Mutating a minibinder against 8-amino-7-oxononanoate synthase

The starting design is an 84-residue minibinder with three helices, and the modelling does not settle on a reliable way for it to sit on the target. That target is a bacterial 8-amino-7-oxononanoate synthase, an enzyme of biotin synthesis. All the structures and binding effects here are computed estimates, and it would take experiments to confirm them.

Target sequence: MVMSLMQSPPAAKTLIDGTEFDYFCGTGYFALHGHPDLIDAACHATQQYGLGPATRTFDHPVLLAVETQAARFFDTEAAHYYVSGYLGNTLLLKGLAPDYDVILIDSESHYSVFDGAAASGKPTVRFAHADPDALRDTLRATLKPGQRPLVITDGIFPTSGRIAPLPAYHQILKDYDQALLCVDDAHATGVLGKKGQGTLEYLGLQGEGCYSSGTLSKALGGFGGIIAGSESFIKKVALKGASPVPLAAAAASATALSLLMQQPHLRQTLWDNARYAKAAFRAMGFTDIPDTPVPFFCLSGGGLDYKTIQEELHKQGRAVLYIPEGGYTEVPAGGAIRIAIFSTHTKAQIDCLVAAVSVLLR

Starting binder: MSAKELLEKQKKELEKKLEKADDEEKEDIEDIIEAVEKLIEVVDSGDEEKFEKAKEETIEAFLRYDHIMLRKQSKYVELNKKKR

Predicted complex (target, then binder):
């Protein structure tokens, strides 16, 4: 989208350049960023406490509320709330540093994974994207006898919407003593798993040696990073010396966690909408769409000009994200359009998007 | 690539998937292939009624397949919990 101005909260209908669009962009899958309960909580916290505590010397009830609600959300003893999900990989990799010797990164992981690995100071190697055989071969080529590996990857890859093949990675890691698996769940927090706890829940991999970080800024409609776990684990990973999250954002975040625990049907609706949209685009001949409930995917390939497709959809009041060829996610020639599905999208909005693309192909 | 050419390519990919499918998946993949074949026959026909019907049937076939894969995923998750 070139020179476009967003003029309302992101939702299934969003005001862009003075016009109401059918909106299929971004990461607000439950449309919570403009939710009245989140807004009211943010305003109330601001009125009572101001914008922030300006210290970490004292506990703050709004910040504690986020950590309390997150511990409940994730079914853990404790949680750590910090300024940005971007730091989650750094906190995991630095906090677990005594427990591993070598980091192995999926090659198409988000930039924050590589930044976290660099911050750890540990030897680091890449393995080919989403390829368990490449992981196996890289482990064999890289680890010296007795070294303990840590594999880190996105849970959901942010462009494609594919889920990392974590069960296969986990099975390979069983051959290595004390191996660790860390997952960046920025796109999966609130989205994957029966309770929305993320990729490890969805795949049945919760347990010893498997860790994740998430964000409250995407599906949850709040702000900041979150890591949940045992009290001892949280002690290891907790960010020290940084400014606290602004209290308005924290109040909204605590409210979002509570709301999603109270309304699990929102996630089922999101999954149903995502699956419907994916099936409809597959029926048009698009083959590279994951068969998962992940609420976003790309249309790519087929010798099509996706920039032109995006521009025509925009003229019709339909917002999708154009992604140029290349980049760290290796988008093919012709680029791609990334389509995000919200729980609040209507079937008519999805049908109209599908029909509009169908016409452009014909 | 035309819409028909996209669908022909998809059919070939589904046929490859069928070769590796277990008994639980085979019938649903075959149903998708059959639906895609009907859609290929009508996609350039100009008969919008036949096209829309074939498209709806193809969507439904993909949704049935997704349901089977969800059931297999749920079974895998429960088995993995028991191993812990």
């Amino acid at each position: 989208m070139v020179m476009s101005l967003m003029q309302s909260p992101p939702a299934a209908k969003t005001l862009i350049d003075g016009t109401e669009f059918d909106y299929f962009c971004g990461t607000g899958y439950f449309a919570l960023h403009g939710h009245p309960d989140l807004i009211d909580a943010a305003c109330h916290a601001t009125q009572q406490y101001g914008l922030g505590p300006a210290t970490r010397t004292f506990d703050h009830p709004v910040l504690l509320a986020v950590e309390t609600q997150a511990a409940r959300f994730f079914d853990t003893e404790a949680a750590h709330y910090y300024v940005s999900g971007y730091l989650g990989n750094t906190l995991l990799l630095k906090g677990l540093a005594p427990d591993y010797d070598v980091i192995l990164i999926d090659s198409e992981s988000h930039y924050s994974v590589f930044d976290g690995a660099a911050a750890s100071g540990k030897p680091t190697v890449r393995f080919a994207h989403a390829d368990p055989d490449a992981l196996r071969d890289t482990l064999r080529a890289t680890l010296k006898p007795g070294q303990r590996p840590l594999v880190i990857t996105d849970g959901i890859f942010p462009t494609s919407g594919r889920i990392a093949p974590l069960p296969a990675y986990h099975q390979i890691l069983k051959d290595y003593d004390q191996a660790l698996l860390c997952v960046d769940d920025a796109h999966a927090t609130g989205v994957l798993g029966k309770k929305g706890q993320g990729t490890l829940e969805y795949l049945g991999l919760q347990g010893e040696g498997c860790y994740s970080s998430g964000t409250l800024s995407k599906a949850l409609g709040g702000f900041g990073g979150i890591i949940a776990g045992s009290e001892s684990f949280i002690k290891k990973v907790a960010l020290k010396g940084a400014s606290p999250v602004p209290l308005a954002a924290a109040a909204a975040s605590a409210t979002a966690l509570s709301l999603l625990m109270q309304q699990p049907h929102l996630r089922q609706t999101l999954w149903d909408n995502a699956r419907y949209a994916k099936a409809a685009f597959r029926a048009m001949g698009f083959t590279d769409i994951p068969d998962t409930p992940v609420p976003f995917f790309c249309l790519s390939g087929g010798g099509l000009d996706y920039k032109t497709i995006q521009e025509e959809l925009h003229k019709q009041g339909r917002a999708v994200l154009y992604i140029p060829e290349g980049g760290y996610t290796e988008v093919p020639a012709g680029g791609a359009i990334r389509i995000a599905i919200f729980s609040t999208h209507t079937k008519a909005q999805i049908d109209c998007l599908v029909a509009a693309v169908s016409v452009l192909l014909r | 690539m035309s819409a028909k050419e996209l669908l022909e390519k998809q059919k070939k990919e589904l046929e490859k998937k069928l070769e590796k499918a277990d008994d639980e998946e085979k019938e649903d993949i075959e149903d998708i292939i059959e639906a895609v074949e009907k859609l290929i026959e009508v996609v350039d026909s100009g008969d919008e009624e036949k096209f829309e019907k074939a498209k709806e049937e193809t969507i439904e076939a993909f949704l049935r397949y997704d349901h089977i894969m969800l059931r297999k995923q749920s079974k895998y998750v429960e088995l993995n919990k028991k191993k812990r």

Each candidate adds one mutation to the parent sequence, meaning the best design up to that point, and is compared with it.

1. Computationally, the binder carrying T58V binds less favorably than the parent sequence. The mutation trades a hydroxyl in helix 3 for a methyl, keeping the size and branching of the side chain. Neither version has a dependable pose, so contacts cannot explain the difference. T58 stays.

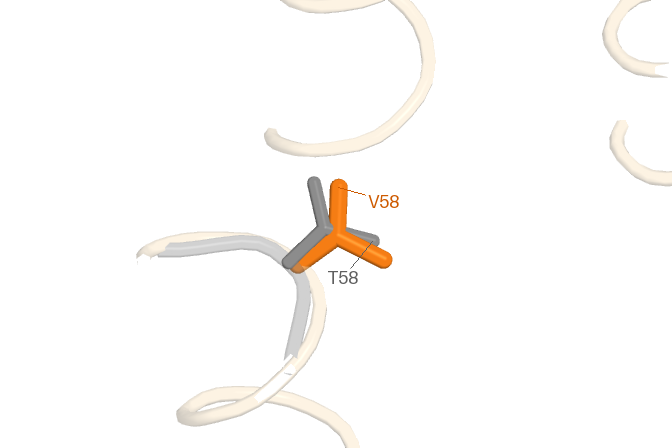
T58V with the old binder laid onto the new pose, the old side chain in gray and the new in orange, and no target residue (blue in these close-ups) near enough to draw. These views use one predicted model apiece and draw its polar contacts as dashes; the description keeps to bonds found in a majority of the models.

2. Under F62M, the interface is predicted to become weaker. A flat aromatic ring in helix 3 gives way to a flexible chain. The binder's placement is uncertain before and after, so I can't tie the loss to any target residue. F62 is kept.

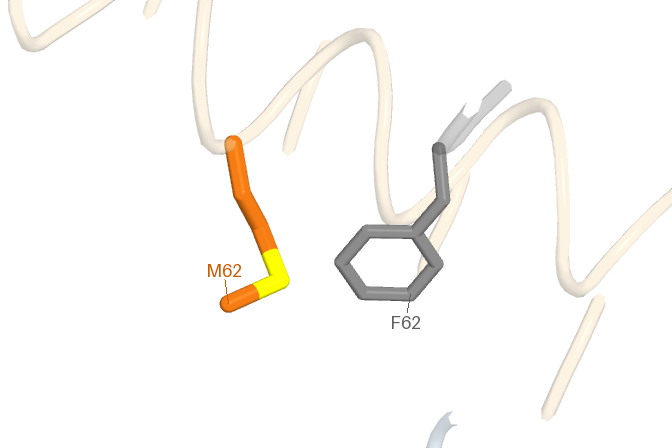
F62M with the old binder laid onto the new pose and no target residue close enough to show.

3. Next to the parent sequence, the L7F variant is expected to bind worse. This puts a bulkier hydrophobic group on helix 1, but the binder still finds no convincing site and the cause is unclear. L7 remains.

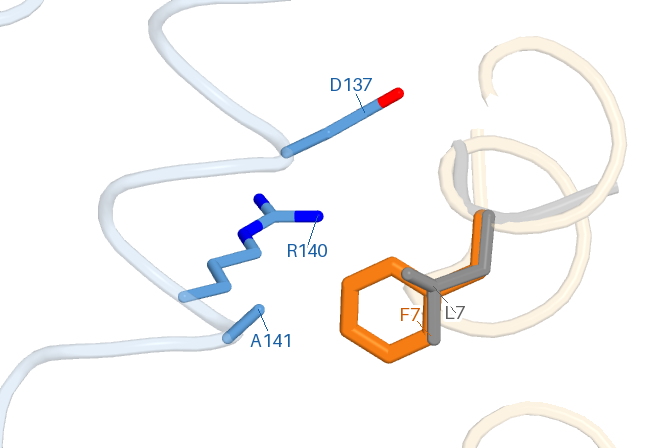
L7F with the old binder laid onto the new pose, shown with target residues D137, R140 and A141.

4. The R84K variant is one to drop, with poorer predicted binding. The last residue of the binder's tail keeps its positive charge but has fewer hydrogen-bond donors. Without a trustworthy pose for either form, there is no telling whether that matters.

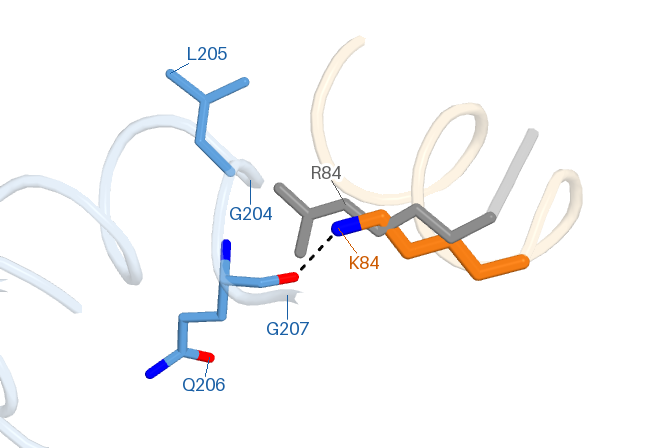
R84K beside target residues G204, L205, Q206 and G207.

5. In the L63V variant, the modelled interaction is weakened. Valine is shorter than leucine and generally less comfortable in a helix, which could count against it in helix 3. That is only a guess, since the docking stays unresolved. L63 is retained.

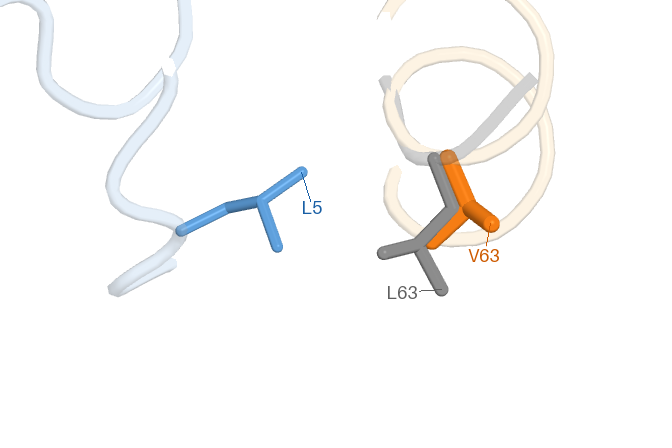
L63V with the old binder laid onto the new pose, shown with the target's L5.

6. With N80G on the binder, predicted affinity falls relative to the parent sequence. Glycine removes an amide side chain late in helix 3 and loosens the backbone. Again there are no reliable contacts to interpret, and N80 stays.

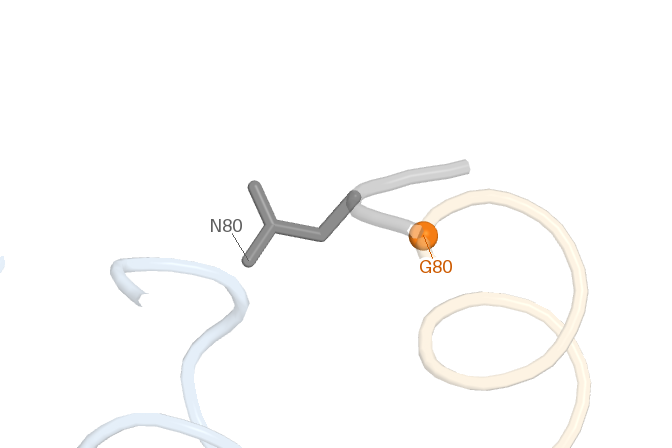
N80G with the old binder laid onto the new pose and no target residue within drawing range.

7. The binder carrying F51M compares unfavorably with the parent sequence in computed binding. Another helix 3 ring is exchanged for a flexible chain. Both complexes are too uncertain to show why this hurts, and F51 is left in place.

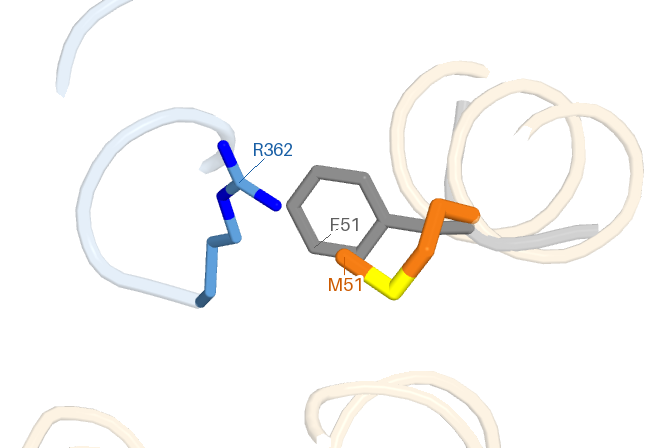
F51M near the target's R362.

8. Under A3L, the predicted interface becomes far stronger. With alanine near the start of helix 1, the binder has no settled position. With leucine it docks, and L3 rests against the target's M284, L361 and R362 while forming a backbone-to-backbone hydrogen bond with L361. My reading is that leucine reaches a hydrophobic patch that alanine's methyl is too short to cover, anchoring this end of the binder. This candidate becomes the parent sequence.

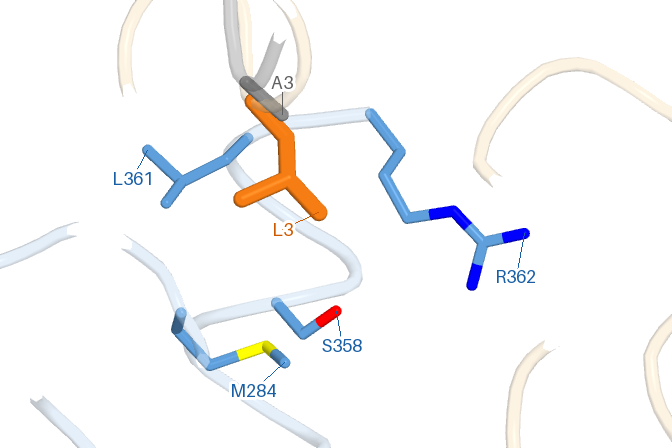
A3L among target residues M284, S358, L361 and R362.

9. Next to the new parent sequence, the Q10M variant is predicted to bind far worse. Q10, in helix 1, hydrogen-bonds to the backbone of the target's R282 and lies against loop residues G285 and T287. With methionine, the binder no longer docks convincingly. The two side chains are similar in length, but methionine cannot donate that hydrogen bond, so the amide is probably what matters. Q10 is kept.

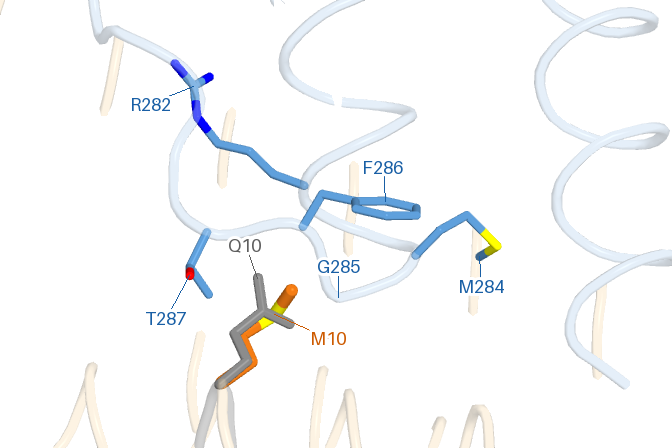
Q10M with the variant laid onto the earlier design's pose, shown with target residues R282, M284, G285, F286 and T287.

10. The I59Q variant gets dropped, as its computed binding is worse. I59, in helix 3, sits on Y276, A279 and A280 of a target helix. Glutamine touches the same three and even adds a hydrogen bond to the Y276 backbone, while farther away the binder's N80 loses contact with the target's G204. The extra bond apparently does not pay for putting a polar group on a largely nonpolar surface.

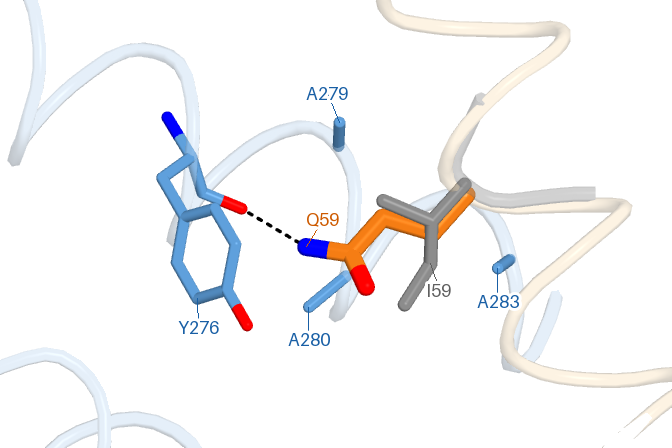
I59Q facing target residues Y276, A279, A280 and A283.

11. In the N80V variant, the predicted interaction is greatly weakened. In the parent sequence, N80 hydrogen-bonds to the backbone of the target's L203 and nestles against G204. With valine, the pose becomes unreliable. Losing the amide is a plausible cause, and glycine lacks it too, although that earlier candidate had no firm pose to check. N80 stays.

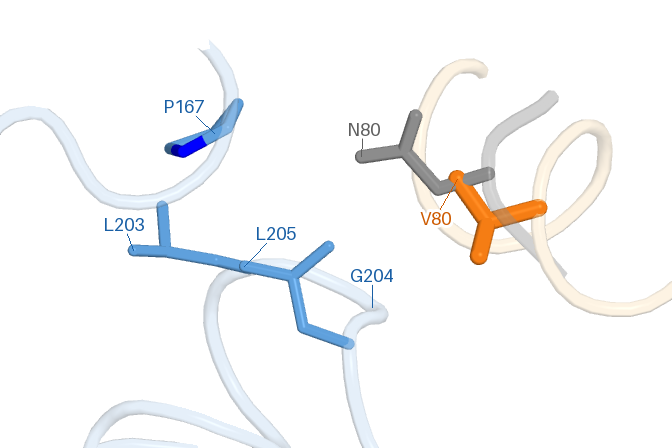
N80V next to target residues P167, L203, G204 and L205.

12. With L6M on the binder, modelled affinity rises relative to the parent sequence. L6, in helix 1, only grazes the target's M284, G285, G302, L304 and L361, whereas methionine settles onto G285, F286 and L304. Its longer, unbranched chain likely follows this surface more closely. Elsewhere, the backbone of the binder's K83 gains a hydrogen bond to the target's K174, and the binder's L7 comes away from M284, so the benefit may not be entirely local. L6M joins A3L in the parent sequence.

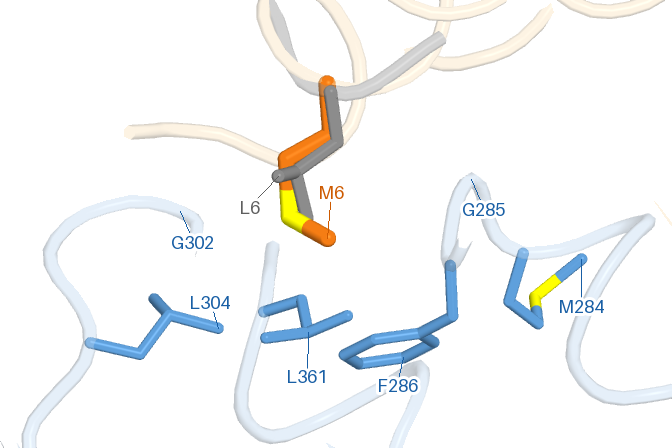
L6M surrounded by target residues M284, G285, F286, G302, L304 and L361.

13. Computationally, the binder carrying L39F binds more favorably than the parent sequence. From helix 2, leucine just brushes the target's A283 and M284, while phenylalanine makes proper contact with M284. The larger ring seems to close a gap, and aromatic rings generally pair well with methionine. L39F is carried forward.

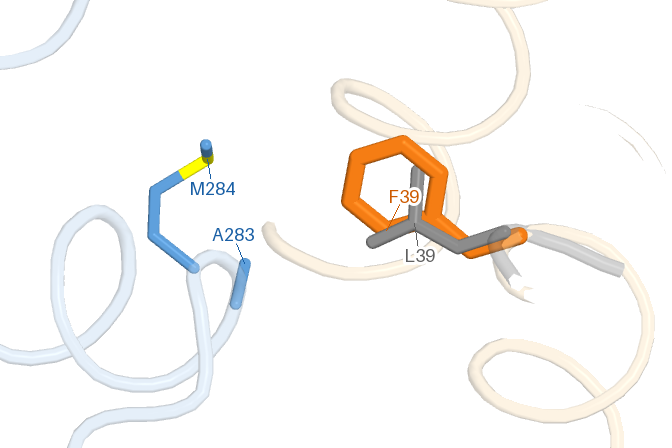
L39F alongside target residues A283 and M284.

The best design overall combines A3L, L6M and L39F. It has a confidently modelled interface and is predicted to bind far better than the starting design.

Final binder: MSLKEMLEKQKKELEKKLEKADDEEKEDIEDIIEAVEKFIEVVDSGDEEKFEKAKEETIEAFLRYDHIMLRKQSKYVELNKKKR

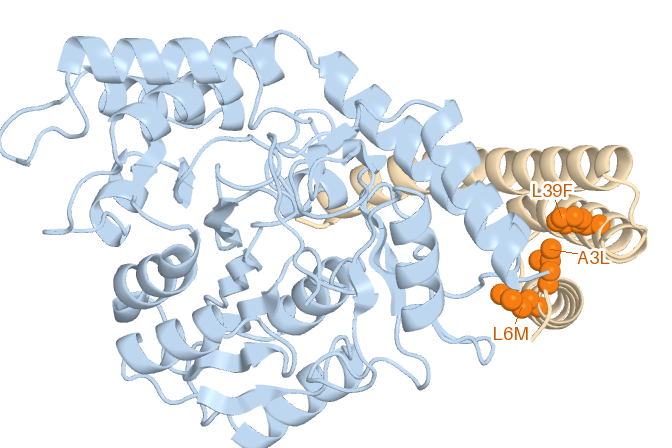
The whole final complex, with the target in pale blue, the binder in pale orange and the side chains that differ from the start as orange spheres.

So what does this target want? The predictions favor hydrophobic side chains with enough reach to cover its patch around M284, F286, L304 and L361. On the binder that means leucine at 3, which brings the large gain, supported by methionine at 6 and phenylalanine at 39.

Along helix 3, they favor a nonpolar face against the target helix running from Y276 to A283. Isoleucine at 59 has direct support. T58, F62 and L63 lie on that helix in the final model, and F51 on the target's R362, but their replacements were tested only before the binder had a pose, so the case for them is thinner.

Where the target offers its backbone, at R282 and L203, the predictions favor the amides of Q10 and N80. The final model also has salt bridges from the binder's E48 and D66 to the target's R362 and R275, and hydrogen bonds from the binder's R84 to the target's H170, Q206 and E208, though no candidate isolates their value in the docked complex. The main things to avoid are hydrophobic replacements for the amides at 10 and 80, a polar side chain at 59, and a residue as small as alanine at 3.